Designing a minibinder against a ChrR-like cupin

How can a small helical protein hold on to a surface where greasy side chains lie among charges and exposed backbone? Covering the greasy groups is favorable, but polar groups that lose their water need new partners. This site on a bacterial ChrR-like cupin domain-containing protein poses that problem.

Target sequence: MSDITETAHDATGLEGVVKIDELPWIDIGVGDNAIKVLRVCPETQQHTVLIRAPAGQVNQRHIHSGPADFYVIEGEIEYRGGTIKKGDWAYEAAGSLHEATSHPKDTLYLANIYGPVIFLKDDDSIDFILDWRSYRDMDAAARKLAAEKNNSS

Starting binder, 63 residues: SVEEMIEELEERIPPDTSPYRFFKHHVKKLREENPDDDSDLELFLEVMLEVLDDFDPENEKYQ

A model of the two together, with the target as the first chain:
Amino acid sequence: MSDITETAHDATGLEGVVKIDELPWIDIGVGDNAIKVLRVCPETQQHTVLIRAPAGQVNQRHIHSGPADFYVIEGEIEYRGGTIKKGDWAYEAAGSLHEATSHPKDTLYLANIYGPVIFLKDDDSIDFILDWRSYRDMDAAARKLAAEKNNSS
Amino acid sequence: SVEEMIEELEERIPPDTSPYRFFKHHVKKLREENPDDDSDLELFLEVMLEVLDDFDPENEKYQ
Repeated sequence: MSDITETAHDATGLEGVVKIDELPWIDIGVGDNAIKVLRVCPETQQHTVLIRAPAGQVNQRHIHSGPADFYVIEGEIEYRGGTIKKGDWAYEAAGSLHEATSHPKDTLYLANIYGPVIFLKDDDSIDFILDWRSYRDMDAAARKLAAEKNNSS
Repeated sequence: SVEEMIEELEERIPPDTSPYRFFKHHVKKLREENPDDDSDLELFLEVMLEVLDDFDPENEKYQ
């Protein structure tokens, strides 16, 4: 078996077990959402993230260029088609428009997303794009910042 | 300087990307939390520049 702990440090690793408690929560600058980056894959453009959303959070409309799936660990995700509750798994096909979603409760969910996610302004123009490189970079920044603060104490 | 680092990041990070939003968000947050002390902001900006250098496509391609 490959060295499992190395993939927790390098999100692009070949195989491993991610020790989620050792990962930083990353404030991604979208409402009060925070994420942990579990894995990114350059070849498939996959990004796998653990997402923490506080009660009352509303998430912006976006388009998935590739498929995505979500598993709700705690709380719920409300969207136009209904509610995804604790223990539910949801799948979205490539090219789907994801209307604005919200969280009536504090929510924790696992997301596997393949390809860029294109966030839309109210007029349907592109607001910003989120992809595997975005997560790699924000994770690297969070880890470097945490390391620097520990060394300064 | 803090202003010089902000200007460089503004030029290097495409504005229609999530890292740009992350950068702008944390600049604003750190200024609001510590309006009289740029220490944490300066550290954040230095880290962001290091990350951009580490993952510069030219470096990734040839490293």

All structures and binding effects described here are computed, and none has been measured. Each trial alters the best design so far and is judged against it.

1. Binder Lys29, in helix 2, forms a salt bridge with target Asp27. What happens on changing lysine 29 to tyrosine? Result: Computed binding goes down sharply, and no reliable bound structure emerges. Tyrosine cannot supply the positive charge, which probably matters beside this aspartate.

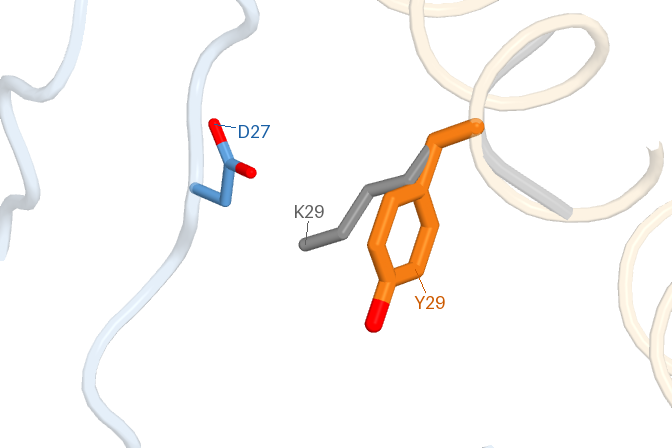
Lysine 29 to tyrosine, laid onto the earlier pose near target Asp27, with the old side chain gray, the new one orange and target residues blue. The close-ups each come from a single predicted structure, whose polar contacts are dashed; the description keeps to bonds found in a majority of the models.

2. Binder Phe22 rests against target Asp27, Ile28, Met138 and Ala141, while binder Asp40 only grazes target Lys149. What about phenylalanine 22 to histidine with aspartate 40 to glutamate? Result: The predicted loss is large, and the binder's placement becomes uncertain. A polar ring in a mostly greasy patch is the likelier cause, though neither substitution is tested alone.

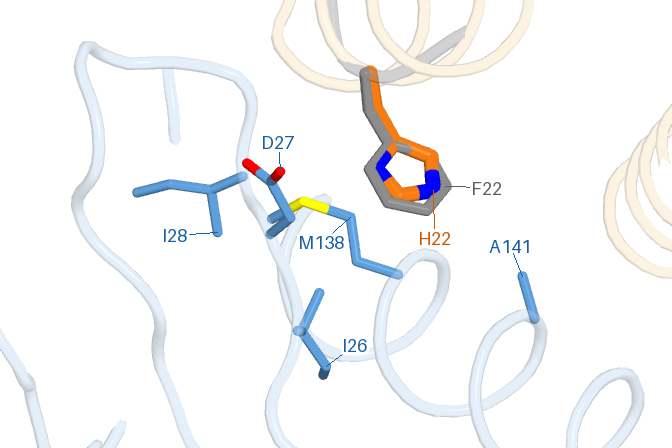
Phenylalanine 22 to histidine, near target Asp27, Ile28, Met138 and Ala141.

3. Binder Ser18 touches target Phe128 and Leu130 and hydrogen-bonds, backbone to backbone, with Ile129. How does serine 18 to tyrosine fare? Result: Predicted binding is greatly improved, and the substitution is kept. The ring lies against target Phe128, Leu130, Ser134 and Met138, and the tyrosine hydrogen-bonds to the Ile28 backbone. Helix 3 also gains contact with target Leu145. These additions apparently outweigh the lost backbone bonding to target Ile129.

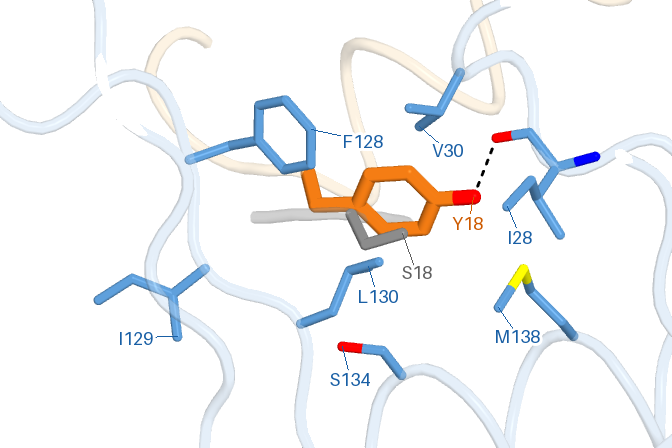
Serine 18 to tyrosine, among target Ile28, Phe128, Leu130, Ser134 and Met138.

4. Binder Tyr18 now occupies that patch, and binder Phe55 lies on target Arg136, Asp137 and Ala140. What follows from tyrosine 18 to valine with phenylalanine 55 to histidine? Result: The pair is predicted to impair binding. Valine restores backbone bonding to target Ile129 but loses the bond to Ile28. Histidine hydrogen-bonds to target Arg136 and Asp137 but leaves Ala140. Either trade could be responsible.

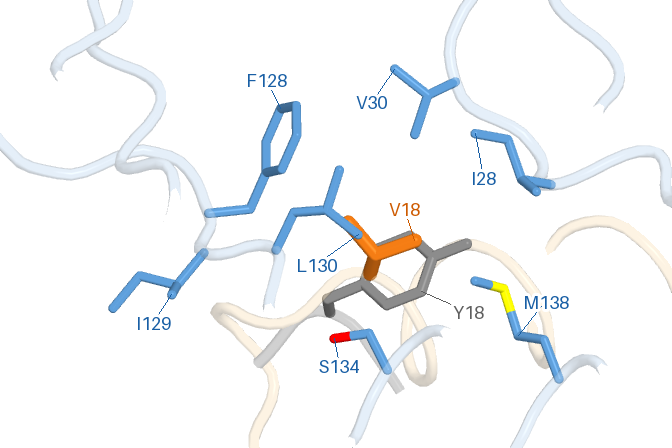
Tyrosine 18 to valine, among target Ile28, Val30, Phe128, Ile129 and Leu130.

5. Binder Val51 nestles among target Asp137, Ala140, Ala141 and Lys144, one helical turn from binder Phe55. What do valine 51 to glycine and phenylalanine 55 to tyrosine do? Result: Computed binding goes down steeply. Glycine makes no lasting contact, and tyrosine retains only target Arg136. Lost packing probably contributes, and glycine may also loosen helix 3.

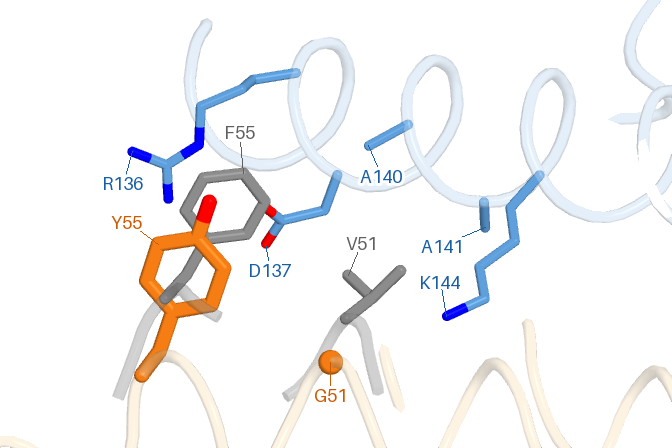
Valine 51 to glycine and phenylalanine 55 to tyrosine, facing target Arg136, Asp137, Ala140, Ala141 and Lys144.

6. Binder Arg21 pairs with target Asp127 and leans on Phe128; binder His26 touches target Asp27 and hydrogen-bonds to its backbone. How do arginine 21 to lysine and histidine 26 to glutamine compare? Result: They are predicted to be very harmful. Lysine keeps the contact with target Phe128 but loses the salt bridge, while glutamine keeps the hydrogen bond but loses the packing. Shape seems to matter even when charge or polarity is preserved.

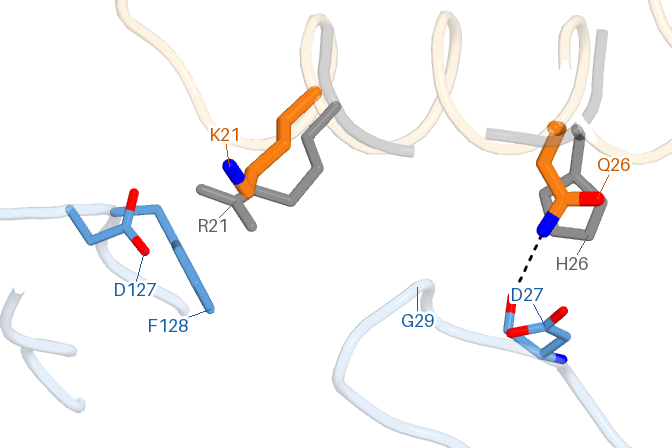
Arginine 21 to lysine and histidine 26 to glutamine, beside target Asp27, Asp127 and Phe128.

7. Binder Glu50 lies along target Lys144 and forms a salt bridge with it. What is the effect of glutamate 50 to glycine? Result: Predicted binding is reduced. Glycine has no persistent target contact, so the cost may reflect the missing interaction, a more flexible helix, or both.

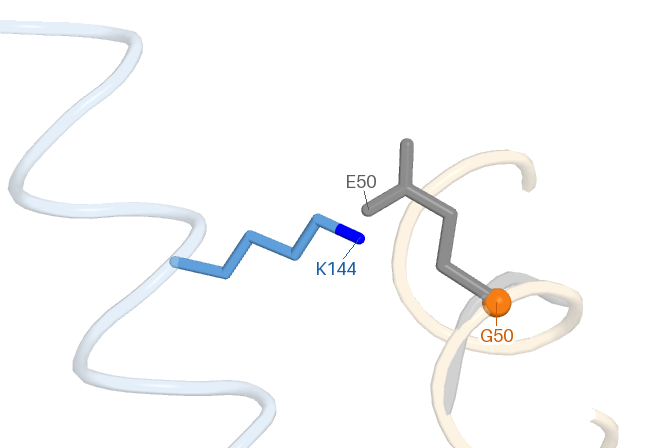
Glutamate 50 to glycine, opposite target Lys144.

8. Binder Tyr18 combines packing around target Leu130 with a hydrogen bond to the Ile28 backbone. What does tyrosine 18 to isoleucine bring? Result: It brings a predicted loss. Isoleucine still touches target Phe128, Leu130, Ser134 and Met138, but the hydrogen bond is gone. Greasy contact alone apparently cannot match what tyrosine offers here.

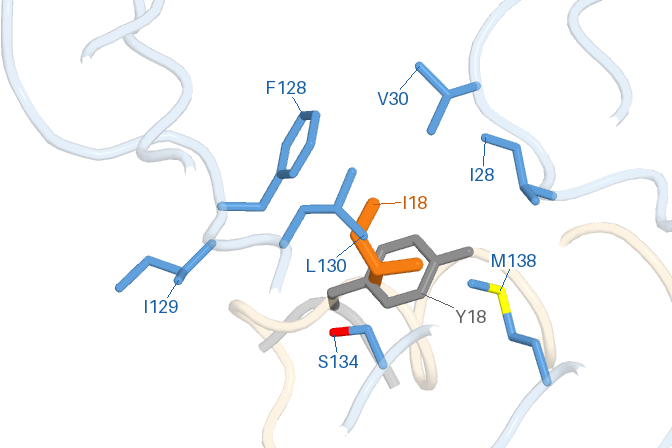
Tyrosine 18 to isoleucine, among target Ile28, Phe128, Leu130, Ser134 and Met138.

9. Binder His25 hydrogen-bonds to target Asp27 and touches Gly29, while binder Val51 sits against the target helix around Ala140. What if we change histidine 25 to arginine and valine 51 to glutamate? Result: Predicted binding is greatly reduced, with no trustworthy pose to inspect. Burying a negative charge near target Asp137 could be costly, but the arginine may share the blame.

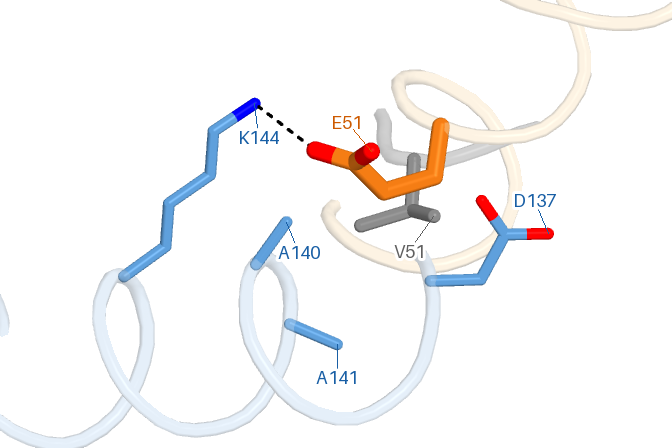
Valine 51 to glutamate, near target Asp137, Ala140, Ala141 and Lys144.

10. Binder Val47 fits against target Ala141, Lys144 and Leu145. What difference does valine 47 to leucine make? Result: One extra carbon produces a large predicted loss. Leucine no longer touches target Ala141, and binder Phe44 loses target Leu145. The longer side chain probably disturbs a close fit between the helices.

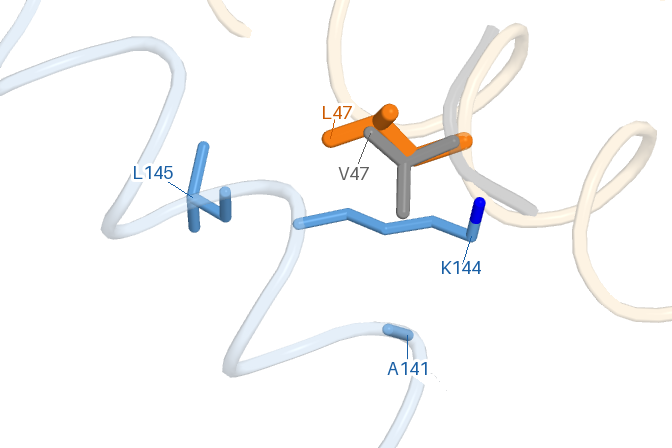
Valine 47 to leucine, against target Ala141, Lys144 and Leu145.

11. Binder Glu50 pairs with target Lys144, and binder Phe55 covers target Arg136, Asp137 and Ala140. What comes of glutamate 50 to histidine with phenylalanine 55 to arginine? Result: Computed binding goes far down. Histidine touches target Lys144 without a salt bridge, and binder Asp54 loses its own bridge to that lysine. Arginine pairs with target Asp137 but sits near the positive Arg136, which may offset the benefit.

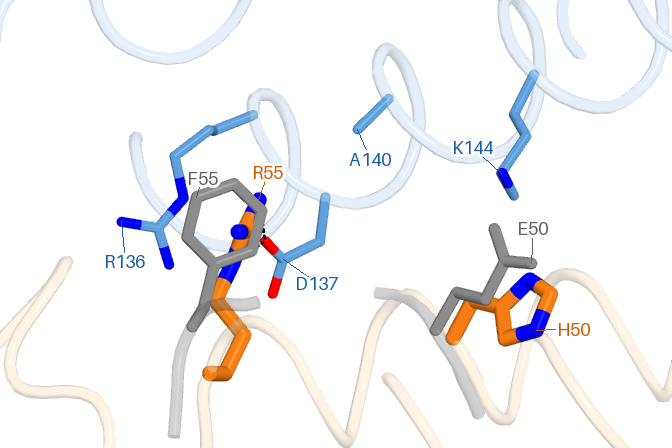
Glutamate 50 to histidine and phenylalanine 55 to arginine, beside target Arg136, Asp137 and Lys144.

12. Binder Leu43 reaches target Leu145 and Glu148, and binder Phe55 meets the same target helix around Arp136. How do leucine 43 to valine and phenylalanine 55 to isoleucine fare? Result: Together they are predicted to be harmful. Valine retains only target Glu148, and isoleucine only target Asp137. The smaller side chains probably lack the reach to cover this surface.

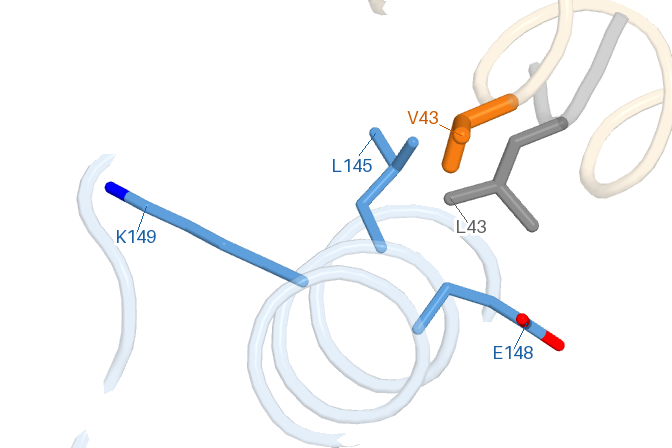
Leucine 43 to valine, near target Leu145, Glu148 and Lys149.

13. Binder Asp16, in a loop, has no stable target contact, whereas binder Tyr18 spans target Ile28, Phe128, Leu130, Ser134 and Met138. What happens with aspartate 16 to asparagine and tyrosine 18 to glycine? Result: Computed binding goes up, and both substitutions are carried forward. Each new residue hydrogen-bonds through its backbone to that of target Ile129, and binder Phe22 gains contact with target Asp27 and Ala141. Glycine may permit a closer approach that compensates for the missing ring, though its share cannot be separated from asparagine's.

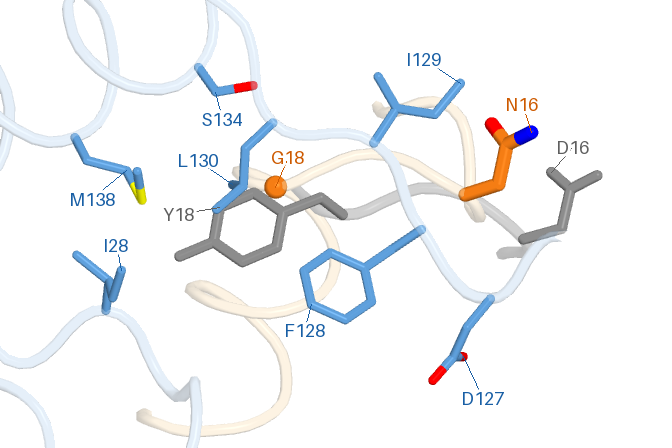
Aspartate 16 to asparagine and tyrosine 18 to glycine, near target Ile28, Phe128, Ile129 and Leu130.

14. Binder Met5, in helix 1, makes no regular target contact, while binder Pro19 touches target Ser134. What about methionine 5 to glutamine with proline 19 to threonine? Result: The pair is predicted to improve binding and joins the best design so far. Threonine touches and hydrogen-bonds to target Asp137, and the backbone of binder Gly18 now bonds to target Ser134. These polar contacts plausibly explain the gain, although an indirect effect of position 5 remains possible.

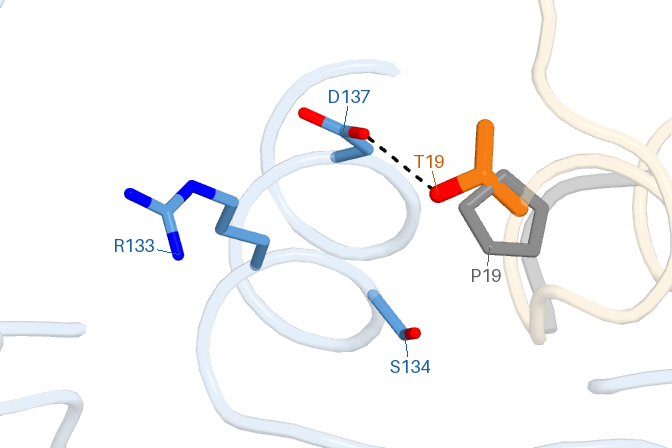
Proline 19 to threonine, beside target Arg133, Ser134 and Asp137.

15. Binder Phe22 contacts target Asp27, Ile28, Met138 and Ala141; binder Phe55 now touches target Ile4, Arg136 and Ala140. What do phenylalanine 22 to tryptophan and phenylalanine 55 to tyrosine do? Result: Predicted binding is reduced. Tryptophan reaches target Ile26 and bonds to the Asp27 backbone, but tyrosine keeps only target Arg136, and binder Arg21 loses its salt bridge. The losses seem to dominate, leaving tryptophan's own effect unknown.

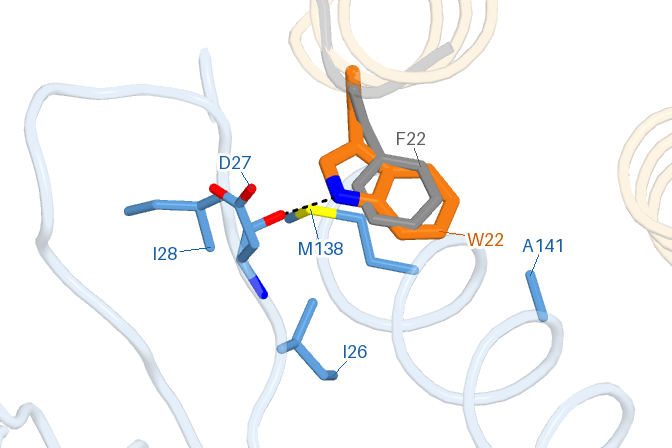
Phenylalanine 22 to tryptophan, among target Ile26, Asp27, Ile28, Met138 and Ala141.

16. Binder Thr17 just brushes target Ile129, and binder Phe55 bridges target Ile4, Arg136 and Ala140. What follows from threonine 17 to phenylalanine with phenylalanine 55 to leucine? Result: There is a large predicted loss. The new ring settles on target Ile129, while leucine holds only Arg136. Reduced packing at position 55 may be responsible, as may added bulk in the loop.

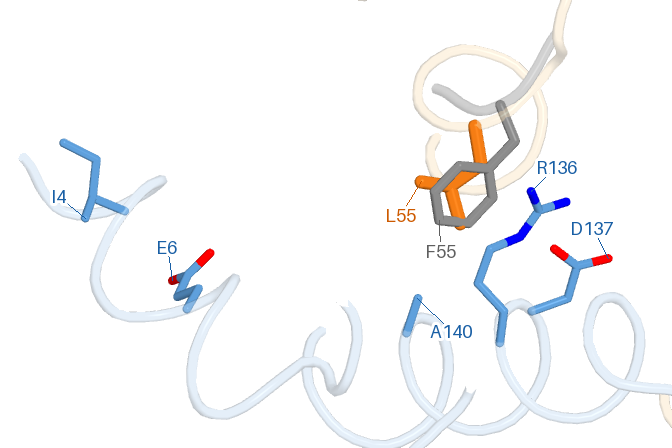
Phenylalanine 55 to leucine, near target Ile4, Arg136 and Ala140.

17. Binder Thr19 hydrogen-bonds to target Asp137. How does threonine 19 to histidine compare? Result: It is predicted to impair binding. Histidine still bonds to target Asp137 and adds contacts with Arg133 and Ser134, but binder Gly18 loses its bond to target Ser134. The bulkier ring perhaps holds the neighboring backbone away.

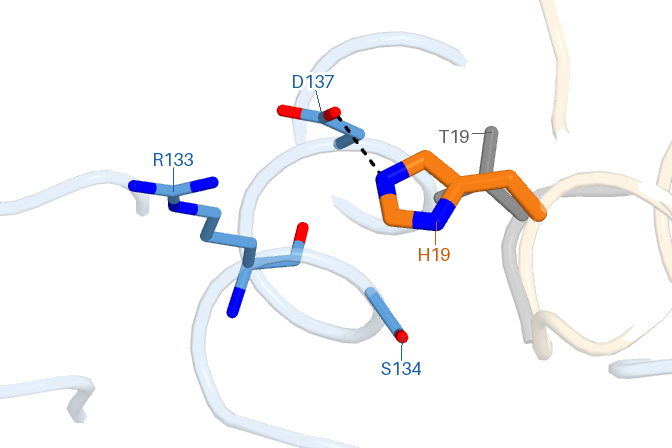
Threonine 19 to histidine, beside target Arg133, Ser134 and Asp137.

18. Binder Gly18 bonds through its backbone to target Ile129 and Ser134, while binder Phe55 rests on target Ile4, Arg136 and Ala140. What if we change glycine 18 to serine and phenylalanine 55 to tyrosine? Result: Computed binding goes down. Serine keeps target Ile129 and touches Leu130 but loses Ser134, and binder Thr19 switches from target Asp137 to Ser134. Tyrosine again retains only target Arg136, so either substitution could contribute.

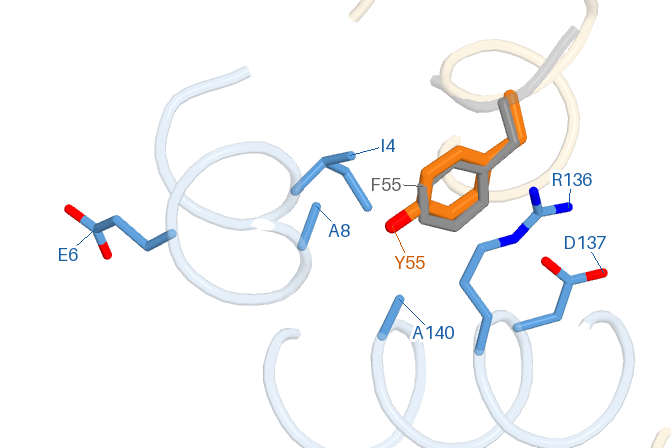
Phenylalanine 55 to tyrosine, near target Ile4, Arg136 and Ala140.

19. Binder Asn16 bonds to the backbone of target Ile129, and binder Glu50 pairs with target Lys144. What is the effect of asparagine 16 to glutamine with glutamate 50 to lysine? Result: Predicted binding is essentially unchanged, and neither substitution is kept. Glutamine preserves the bond to target Ile129 and also bonds to the Ile126 backbone. Lysine touches target Lys144 without a salt bridge. The effects may cancel, or both may be small.

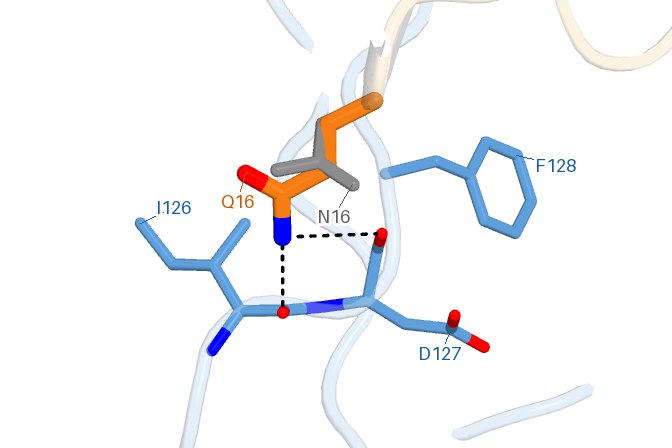
Asparagine 16 to glutamine, beside target Ile126, Asp127 and Phe128.

The best design overall comes from trial 14. It differs from the start at binder Gln5, Asn16, Gly18 and Thr19, and its predicted binding is greatly improved, with a confidently modelled interface.

Final sequence: SVEEQIEELEERIPPNTGTYRFFKHHVKKLREENPDDDSDLELFLEVMLEVLDDFDPENEKYQ

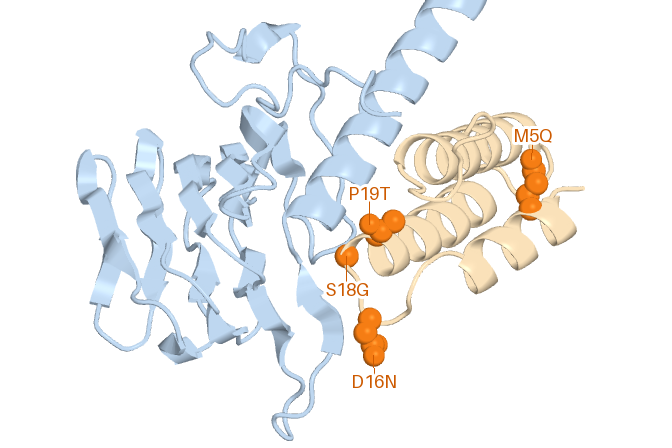
The final complex, with the target pale blue, the binder pale orange and side chains that differ from the start as orange spheres.

What, then, does this target want? Near the start of helix 2, the predictions favor close backbone contact: binder Asn16 and Gly18 against target Ile129, with a small polar Thr19 reaching target Asp137. Tyrosine at binder position 18 offers an alternative that isoleucine does not match. Farther along, they favor a nonpolar ring at binder position 22, Arg21 paired with target Asp127, and binder His25, His26 and Lys29 gathered around target Asp27.

On helix 3, the predictions favor binder Leu43, compact Val47 and Val51, and Phe55 along the target helix, with acidic Glu50 and Asp54 beside target Lys144, though the charge at position 50 appears negotiable. Every replacement of binder Phe55 accompanies a predicted loss, but always alongside another substitution.

The predictions argue against removing the binder's salt bridges to target Asp27 and Asp127, putting glycine on the contact face of helix 3, and crowding binder positions 19 and 47. At this site, a close fit appears to count for more than additional contacts.